The target is a bacterial YopX protein domain-containing protein, possibly just one domain of it. The site spans a helix, several strands and nearby loops, and mixes aromatic side chains with charged ones. The design is a 63-residue minibinder. Every structure and binding outcome here is a computational estimate, and none has been measured.

Target sequence: MSNVSMRNILWTLGRKKYKTYDDFIVAVTDYNNYICREPGLTNSWNPDEEISQQSILVVYEAGWKDEDATISLEIGEDDRALTMGRFLFSLNNTTYDFFKDADCCFFEGLELVNGNKYELWTGS

Starting binder: RRSRFANRTRLAGVEFSLSYVARSIERAKEYGDLEAVLAEMSPKERKAFLAFLRKYFPELLRQ

Here is the predicted structure of the unmutated complex.
Amino acid sequence: MSNVSMRNILWTLGRKKYKTYDDFIVAVTDYNNYICREPGLTNSWNPDEEISQQSILVVYEAGWKDEDATISLEIGEDDRALTMGRFLFSLNNTTYDFFKDADCCFFEGLELVNGNKYELWTGS
Amino acid sequence: RRSRFANRTRLAGVEFSLSYVARSIERAKEYGDLEAVLAEMSPKERKAFLAFLRKYFPELLRQ
């Protein structure tokens, strides 16, 4: 449990693809600022924060779908730093079709499995 | 099936998942779904969520 990062970053996958990084960053920033404007909810969204020194492999198994559905997705570029914003932009756009009709589509963080491999957590 | 771990928060002493609170606010704000959101909650949850909205998101309780 202690290996789960980005747990307090609020975002719903499957709602919209974004044409530009800047438009995506505005949308996520506005979403987190609005929900976390009161002291009971900590706003941890910082799109420039480095989350990895290299690309990461994101895996996900959707137990809530009728069939064994999985994601295996490389995000970022080899040996280049990956920021929180670039990670979420790529995740959002590449997983749009996977999550667009799903109940279990709320981003709930990344669990480090090993090396550069992370498991995506989602909730409903 | 892998275990899901949801962050929890308390609203007026009642525990909610953080994701459910965020999605419920989103539904009320962007889709006008506040009545449907409240109908999904238990009476205790509904009271707590409304108290939370009255304090921090009064615009969502339009009159």

The binder's first helix lies across the target's Y31, Y34, I35 and F106. Its N-terminal loop reaches the target's R7 and W121, and its C-terminal end meets the target's R37 to P39. Each step applies one or more swaps to the current lead, initially the starting binder. Swaps carry forward only when the variant takes over as lead.

## Step 1: F5I+E59R

The binder's F5 grazes the target's R7, E108 and W121, while its E59 hydrogen-bonds to target Y34 and forms a salt bridge with R37. With F5I+E59R, the complex is predicted to form less readily. The variant has no reliable pose. Arginine may be repelled by target R37, though F5I could also contribute.

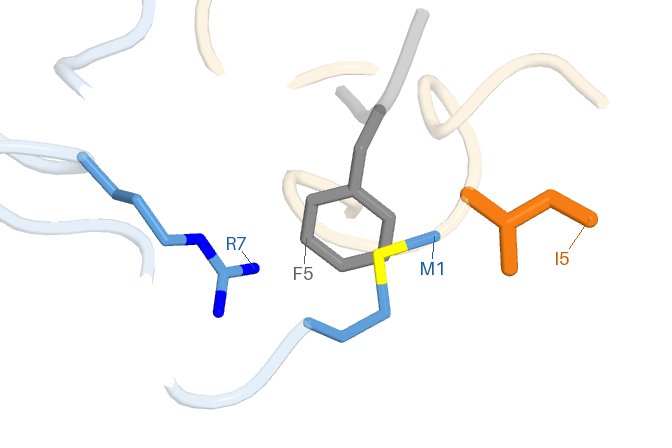
F5I near target M1 and R7, overlaid on the lead's pose, with the old side chain gray, the new one orange and target residues blue. Each close-up shows one of several predicted models, with close polar atoms joined by dashes; the text goes by what most predictions agree on, which may be fewer bonds.

## Step 2: I25W+E26R

In the first helix, I25 rests on the target's Y34 and I35. Its neighbor E26 hydrogen-bonds to target T12 and Y31 and pairs with R15. The likely effect of I25W+E26R is much weaker predicted binding. The binder finds no convincing placement. Tryptophan may be too bulky here, and arginine would bring positive charge toward target R15.

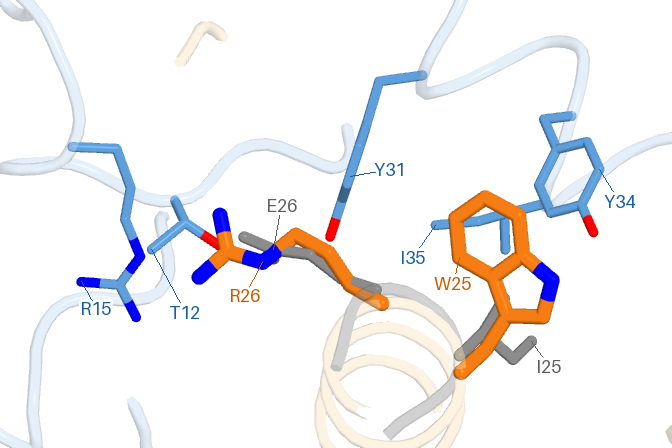
I25W+E26R overlaid on the lead's pose, with target T12, R15, Y31, Y34 and I35.

## Step 3: K29L

The binder's K29 lies against target Y34. The modelled interaction suffers with K29L, and the pose becomes uncertain. Leucine is hydrophobic, but it probably lacks the reach and charge that suit a spot near the target's acidic D30.

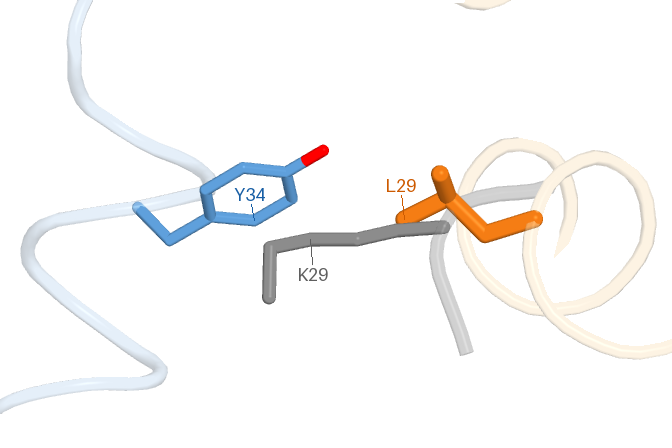
K29L beside target Y34.

## Step 4: F57V

F57, in the binder's C-terminal loop, sits against the target's Y34, I35 and R37. If the binder acquires F57V, the complex is expected to be far less stable. No dependable pose emerges. Valine is probably too small to cover the surface that the ring spans.

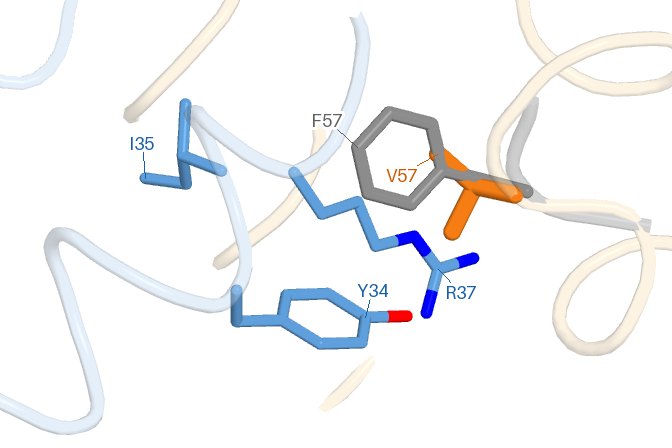
F57V overlaid on the lead's pose, with target Y34, I35 and R37.

## Step 5: A22V+E59L

The binder's A22 nestles against target I35 and F106, and its E59 bonds to target Y34 and R37. A22V+E59L lowers predicted affinity and leaves the placement unresolved. Valine may crowd a space that fits alanine, and leucine cannot make glutamate's polar bonds. Either could be responsible.

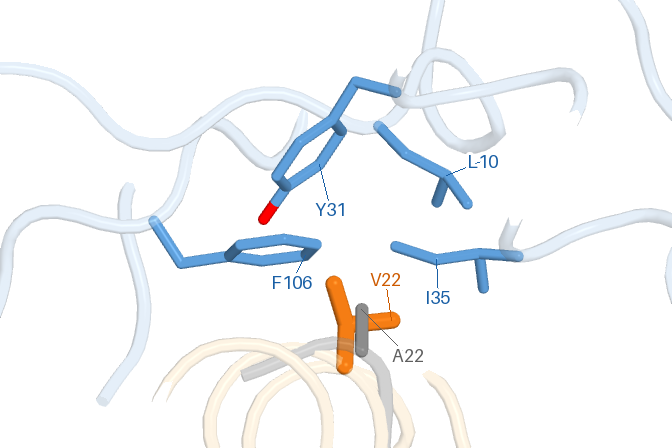
A22V among target L10, Y31, I35 and F106.

## Step 6: L60E

L60, near the binder's C-terminus, only brushes target Y34. The L60E variant underperforms the current lead in predicted binding and has no trustworthy pose. So light a contact does not explain the loss, though the leucine might help hold the binder's own fold together.

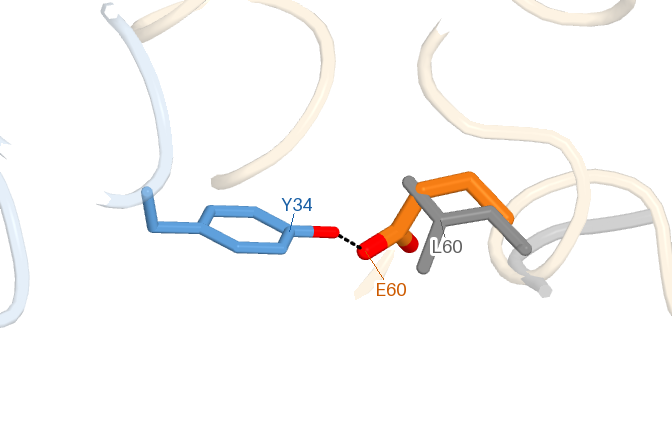
L60E near target Y34.

## Step 7: A6P+L18F

The binder's A6 skims target E108, and its L18, in the first helix, lies on target L10 and L41. With A6P+L18F, the complex should form less readily, by prediction.

P6 makes no lasting contact, while F18 keeps both leucines and adds target N8. The binder's own Y31 gains a hydrogen bond to target R15, but its N7 loses one to R7 and its A22 leaves F106. The larger ring may shift the helix, or proline may constrain the loop.

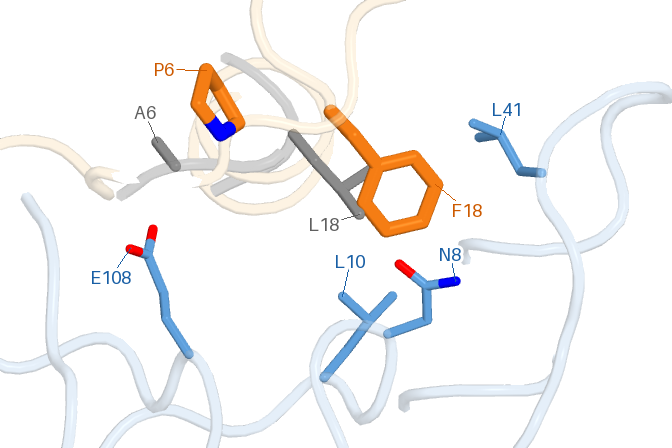
A6P+L18F with target N8, L10, L41 and E108.

## Step 8: R4W

The binder's R4 lies against target W121. R4W is likely to weaken binding in the model. The new tryptophan has no consistent contact with the target, so the two rings do not pair. Arginine's flexible, positive side chain may better suit an aromatic ring with glutamates nearby.

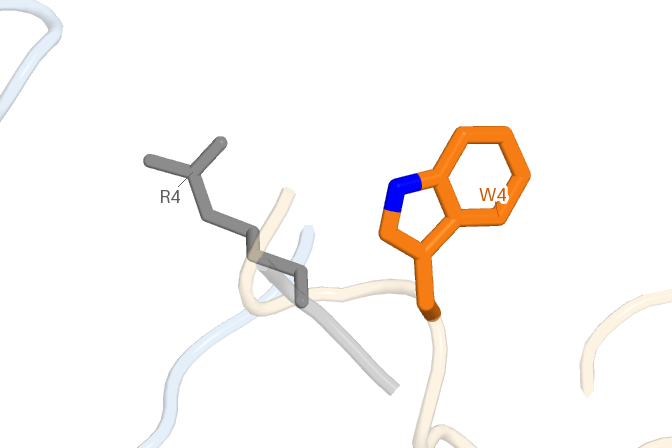
R4W with the old binder overlaid on the new pose and no target residue close enough to draw.

## Step 9: Y20A+F57L

The binder's Y20 has only a glancing contact with target S124, while its F57 covers target Y34, I35 and R37. The predicted interaction suffers badly with Y20A+F57L, and no credible pose remains. Together with F57V, this suggests that smaller aliphatic side chains cannot replace the ring, although Y20A may share the blame.

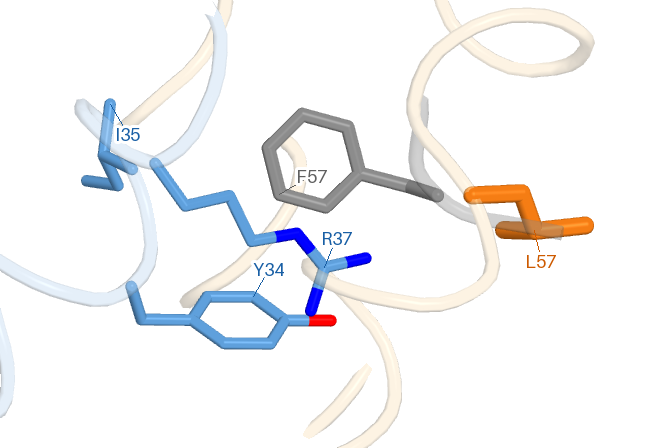
F57L overlaid on the lead's pose, with target Y34, I35 and R37.

## Step 10: R2L+E26Q

The binder's R2 is in faint contact with target W121 and T122, and its E26 engages target T12, R15 and Y31. If the binder acquires R2L+E26Q, the modelled complex is less stable.

L2 settles on target C104. Q26 still bonds to target T12 and touches Y31, but loses the Y31 hydrogen bond and the R15 salt bridge. The binder's Y31 now engages target R15, and its R23 is no longer close to that like charge. Losing the charge at either swapped position could account for the drop.

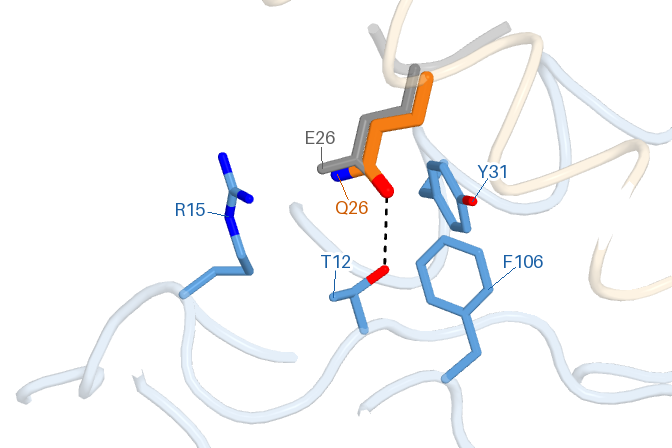
E26Q with target T12, R15, Y31 and F106.

## Step 11: N7M+Y56F

The binder's N7 hydrogen-bonds to target R7 and N8. Its Y56, in the third helix, lies on target E38 and P39 and makes a backbone hydrogen bond to R37. N7M+Y56F leaves predicted affinity about unchanged, so the lead stays.

M7 trades hydrogen bonds for packing against target R7, and the binder's L18 picks up N8. F56 keeps the tyrosine's contacts, suggesting that the hydroxyl is dispensable.

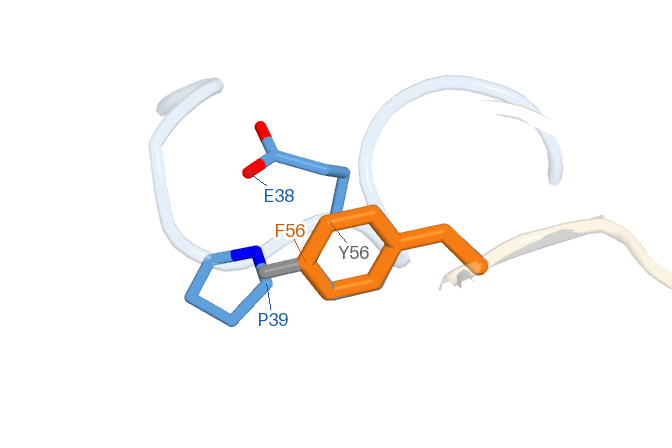
Y56F against target E38 and P39.

## Step 12: R2K+E26D

These swaps shorten the binder's R2, at the edge of target W121 and T122, and its E26, which bonds to target T12, R15 and Y31. The R2K+E26D variant roughly matches the current lead in predicted binding and does not replace it.

K2 has no stable contact, and D26 holds only target Y31. The binder's N7 and E59 also lose hydrogen bonds, to target R7 and Y34 respectively. Both charges are preserved, so charge may matter more here than the exact R15 salt bridge.

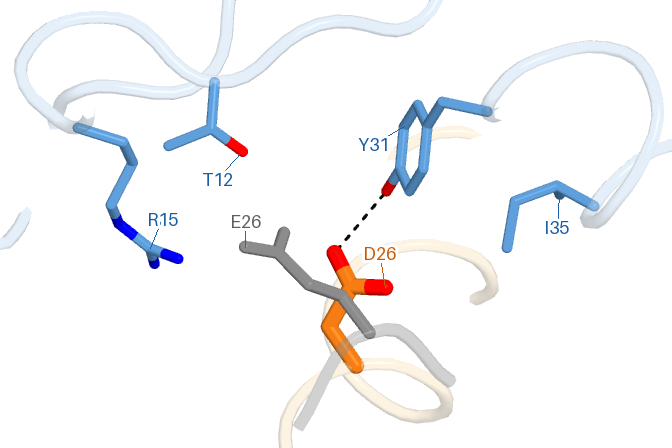
E26D with target T12, R15, Y31 and I35.

## Step 13: Y56H+L60M

The binder's Y56 meets target R37, E38 and P39, and its L60 lightly touches target Y34. With Y56H+L60M, the complex is predicted to form less readily, and its pose is unclear. The smaller, more polar histidine may cover target P39 less well than tyrosine or phenylalanine. However, position 60 was also sensitive on its own.

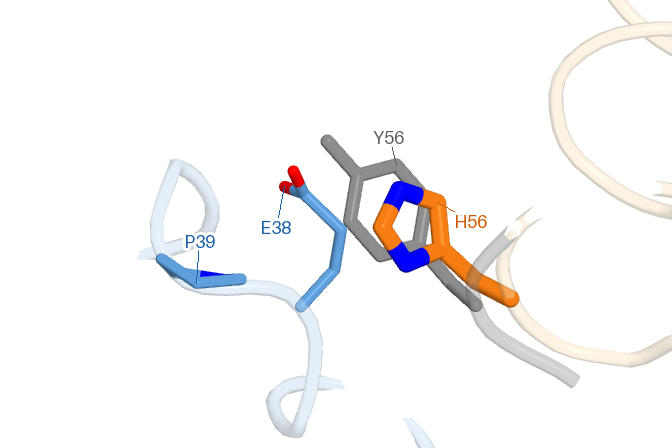
Y56H beside target E38 and P39.

## Step 14: N7F+R23I

The binder's N7 bonds to target R7 and N8. Its R23, in the first helix, rests on target F106, close to the like-charged R15. The expected effect of N7F+R23I is weaker binding.

F7 lies against target R7 and E108, and I23 against F106 and S124. These contacts do not explain the decline. The bulky ring or the isoleucine, which branches close to the backbone, may fit awkwardly.

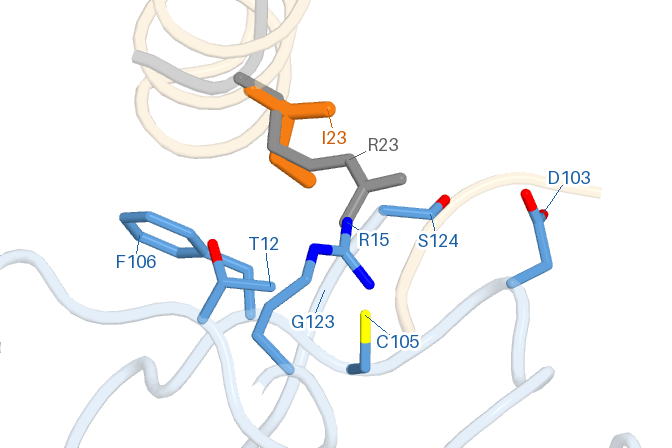
R23I with target R15, F106, S124 and neighboring residues.

## Step 15: Y20F+K29R

In the first helix, Y20 grazes target S124 and K29 rests on target Y34. The computed interaction benefits from Y20F+K29R, and this variant becomes the current lead.

F20 remains peripheral. R29 keeps target Y34 and adds a salt bridge to D30, while the binder's N7 loses its bond to N8. The salt bridge is a plausible cause and fits the K29L result, but neither swap is tested alone.

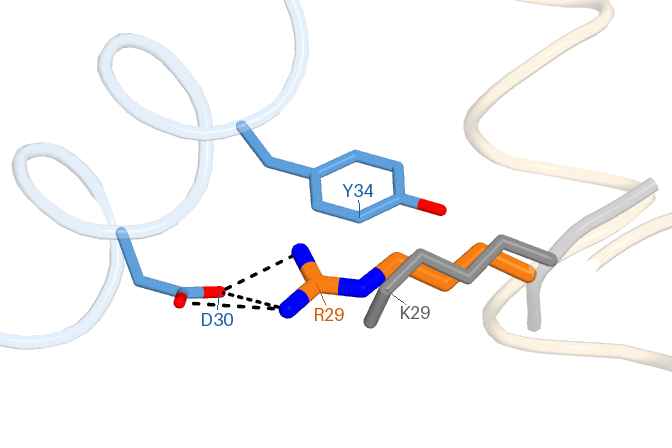
K29R with target D30 and Y34.

## Step 16: R23M

In the new lead, the binder's R23 still rests on target F106. With R23M added, the complex is predicted to be more stable, and the swap carries forward.

M23 touches both target F106 and S124, and the binder's N7 regains its bond to N8. An uncharged, flexible chain probably suits an aromatic surface near target R15. Isoleucine reached the same residues, so either shape matters or N7F masked a benefit.

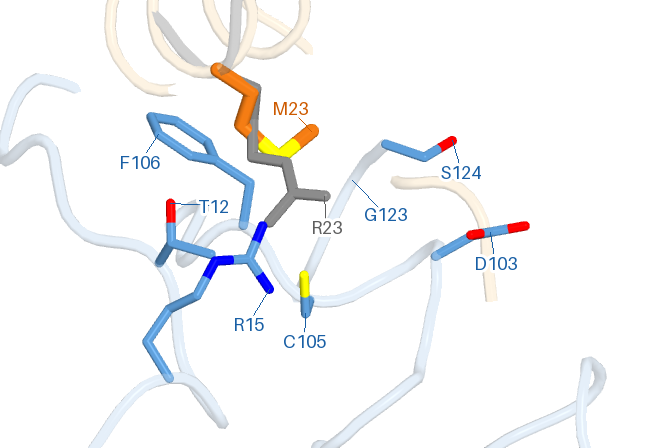
R23M with target R15, F106, S124 and neighboring residues.

## Step 17: F5Q+F52S

In the current lead, F5 lies against target V4, E111 and W121 and makes a backbone hydrogen bond to R7. F52, in the binder's third helix, presses on target E38. F5Q+F52S raises predicted affinity greatly, and the variant takes the lead.

Q5 keeps only the backbone bond, and S52 hydrogen-bonds to target E38. The binder's T9 now bonds to the target's G40 backbone and touches L41, and its L11 reaches E38. Its S3 and N7 each lose a hydrogen bond, to target E108 and R7 respectively. Removing the rings may let the binder's short strand settle onto the target, and serine suits a carboxylate, but the two contributions cannot be separated.

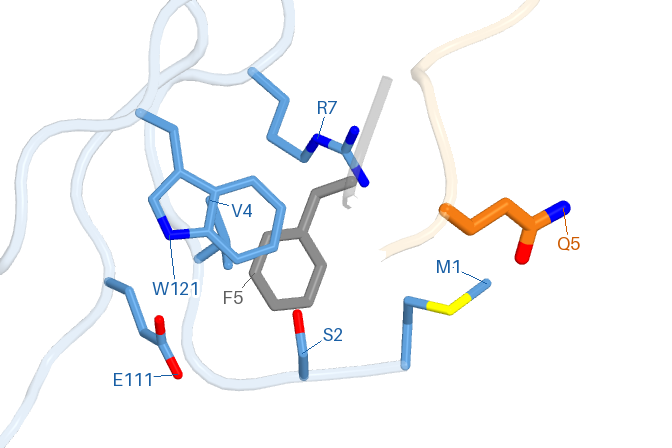
F5Q with target V4, R7, E111, W121 and neighboring residues.

## The resulting design

The best design carries F5Q+Y20F+R23M+K29R+F52S. It has a confidently modelled interface and is predicted to bind far better than the starting binder.

Final binder: RRSRQANRTRLAGVEFSLSFVAMSIERAREYGDLEAVLAEMSPKERKAFLASLRKYFPELLRQ

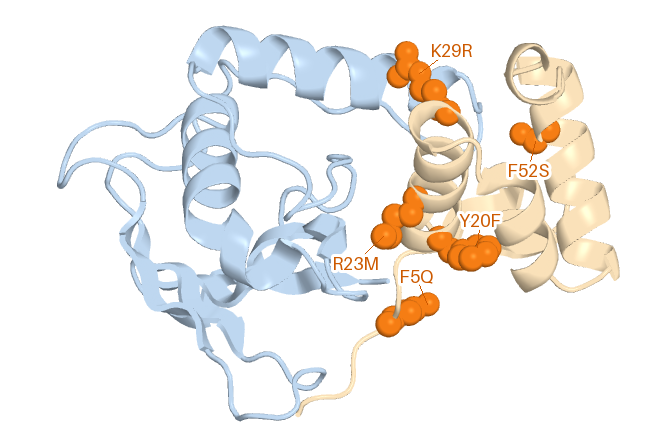
The whole final complex, with the target pale blue, the binder pale orange and side chains that differ from the start as orange spheres.

## What the target wants

The predictions favor a hydrophobic core, with the binder's L18, A22, M23 and I25 covering the target's L41, F106, I35 and Y34. Its F57 appears to need its ring, and position 56 accepts tyrosine or phenylalanine over target P39.

Around that core they favor complementary charges: an acid at binder position 26 near target Y31 and R15, glutamate at 59 for target R37, and arginine at 29 for target D30. In the final model, the binder's R2 and R4 also pair with target E111, E119 and E108. Polar residues at binder positions 5 and 52 are favored as a pair, accompanied by new contacts from its T9 and L11.

The single swaps argue against shrinking F57, putting leucine at 29 or tryptophan at 4, and making L60 acidic. Combined swaps warn, less certainly, against extra bulk at 18, 22 or 25 and against removing or reversing the negative charges at 26 and 59.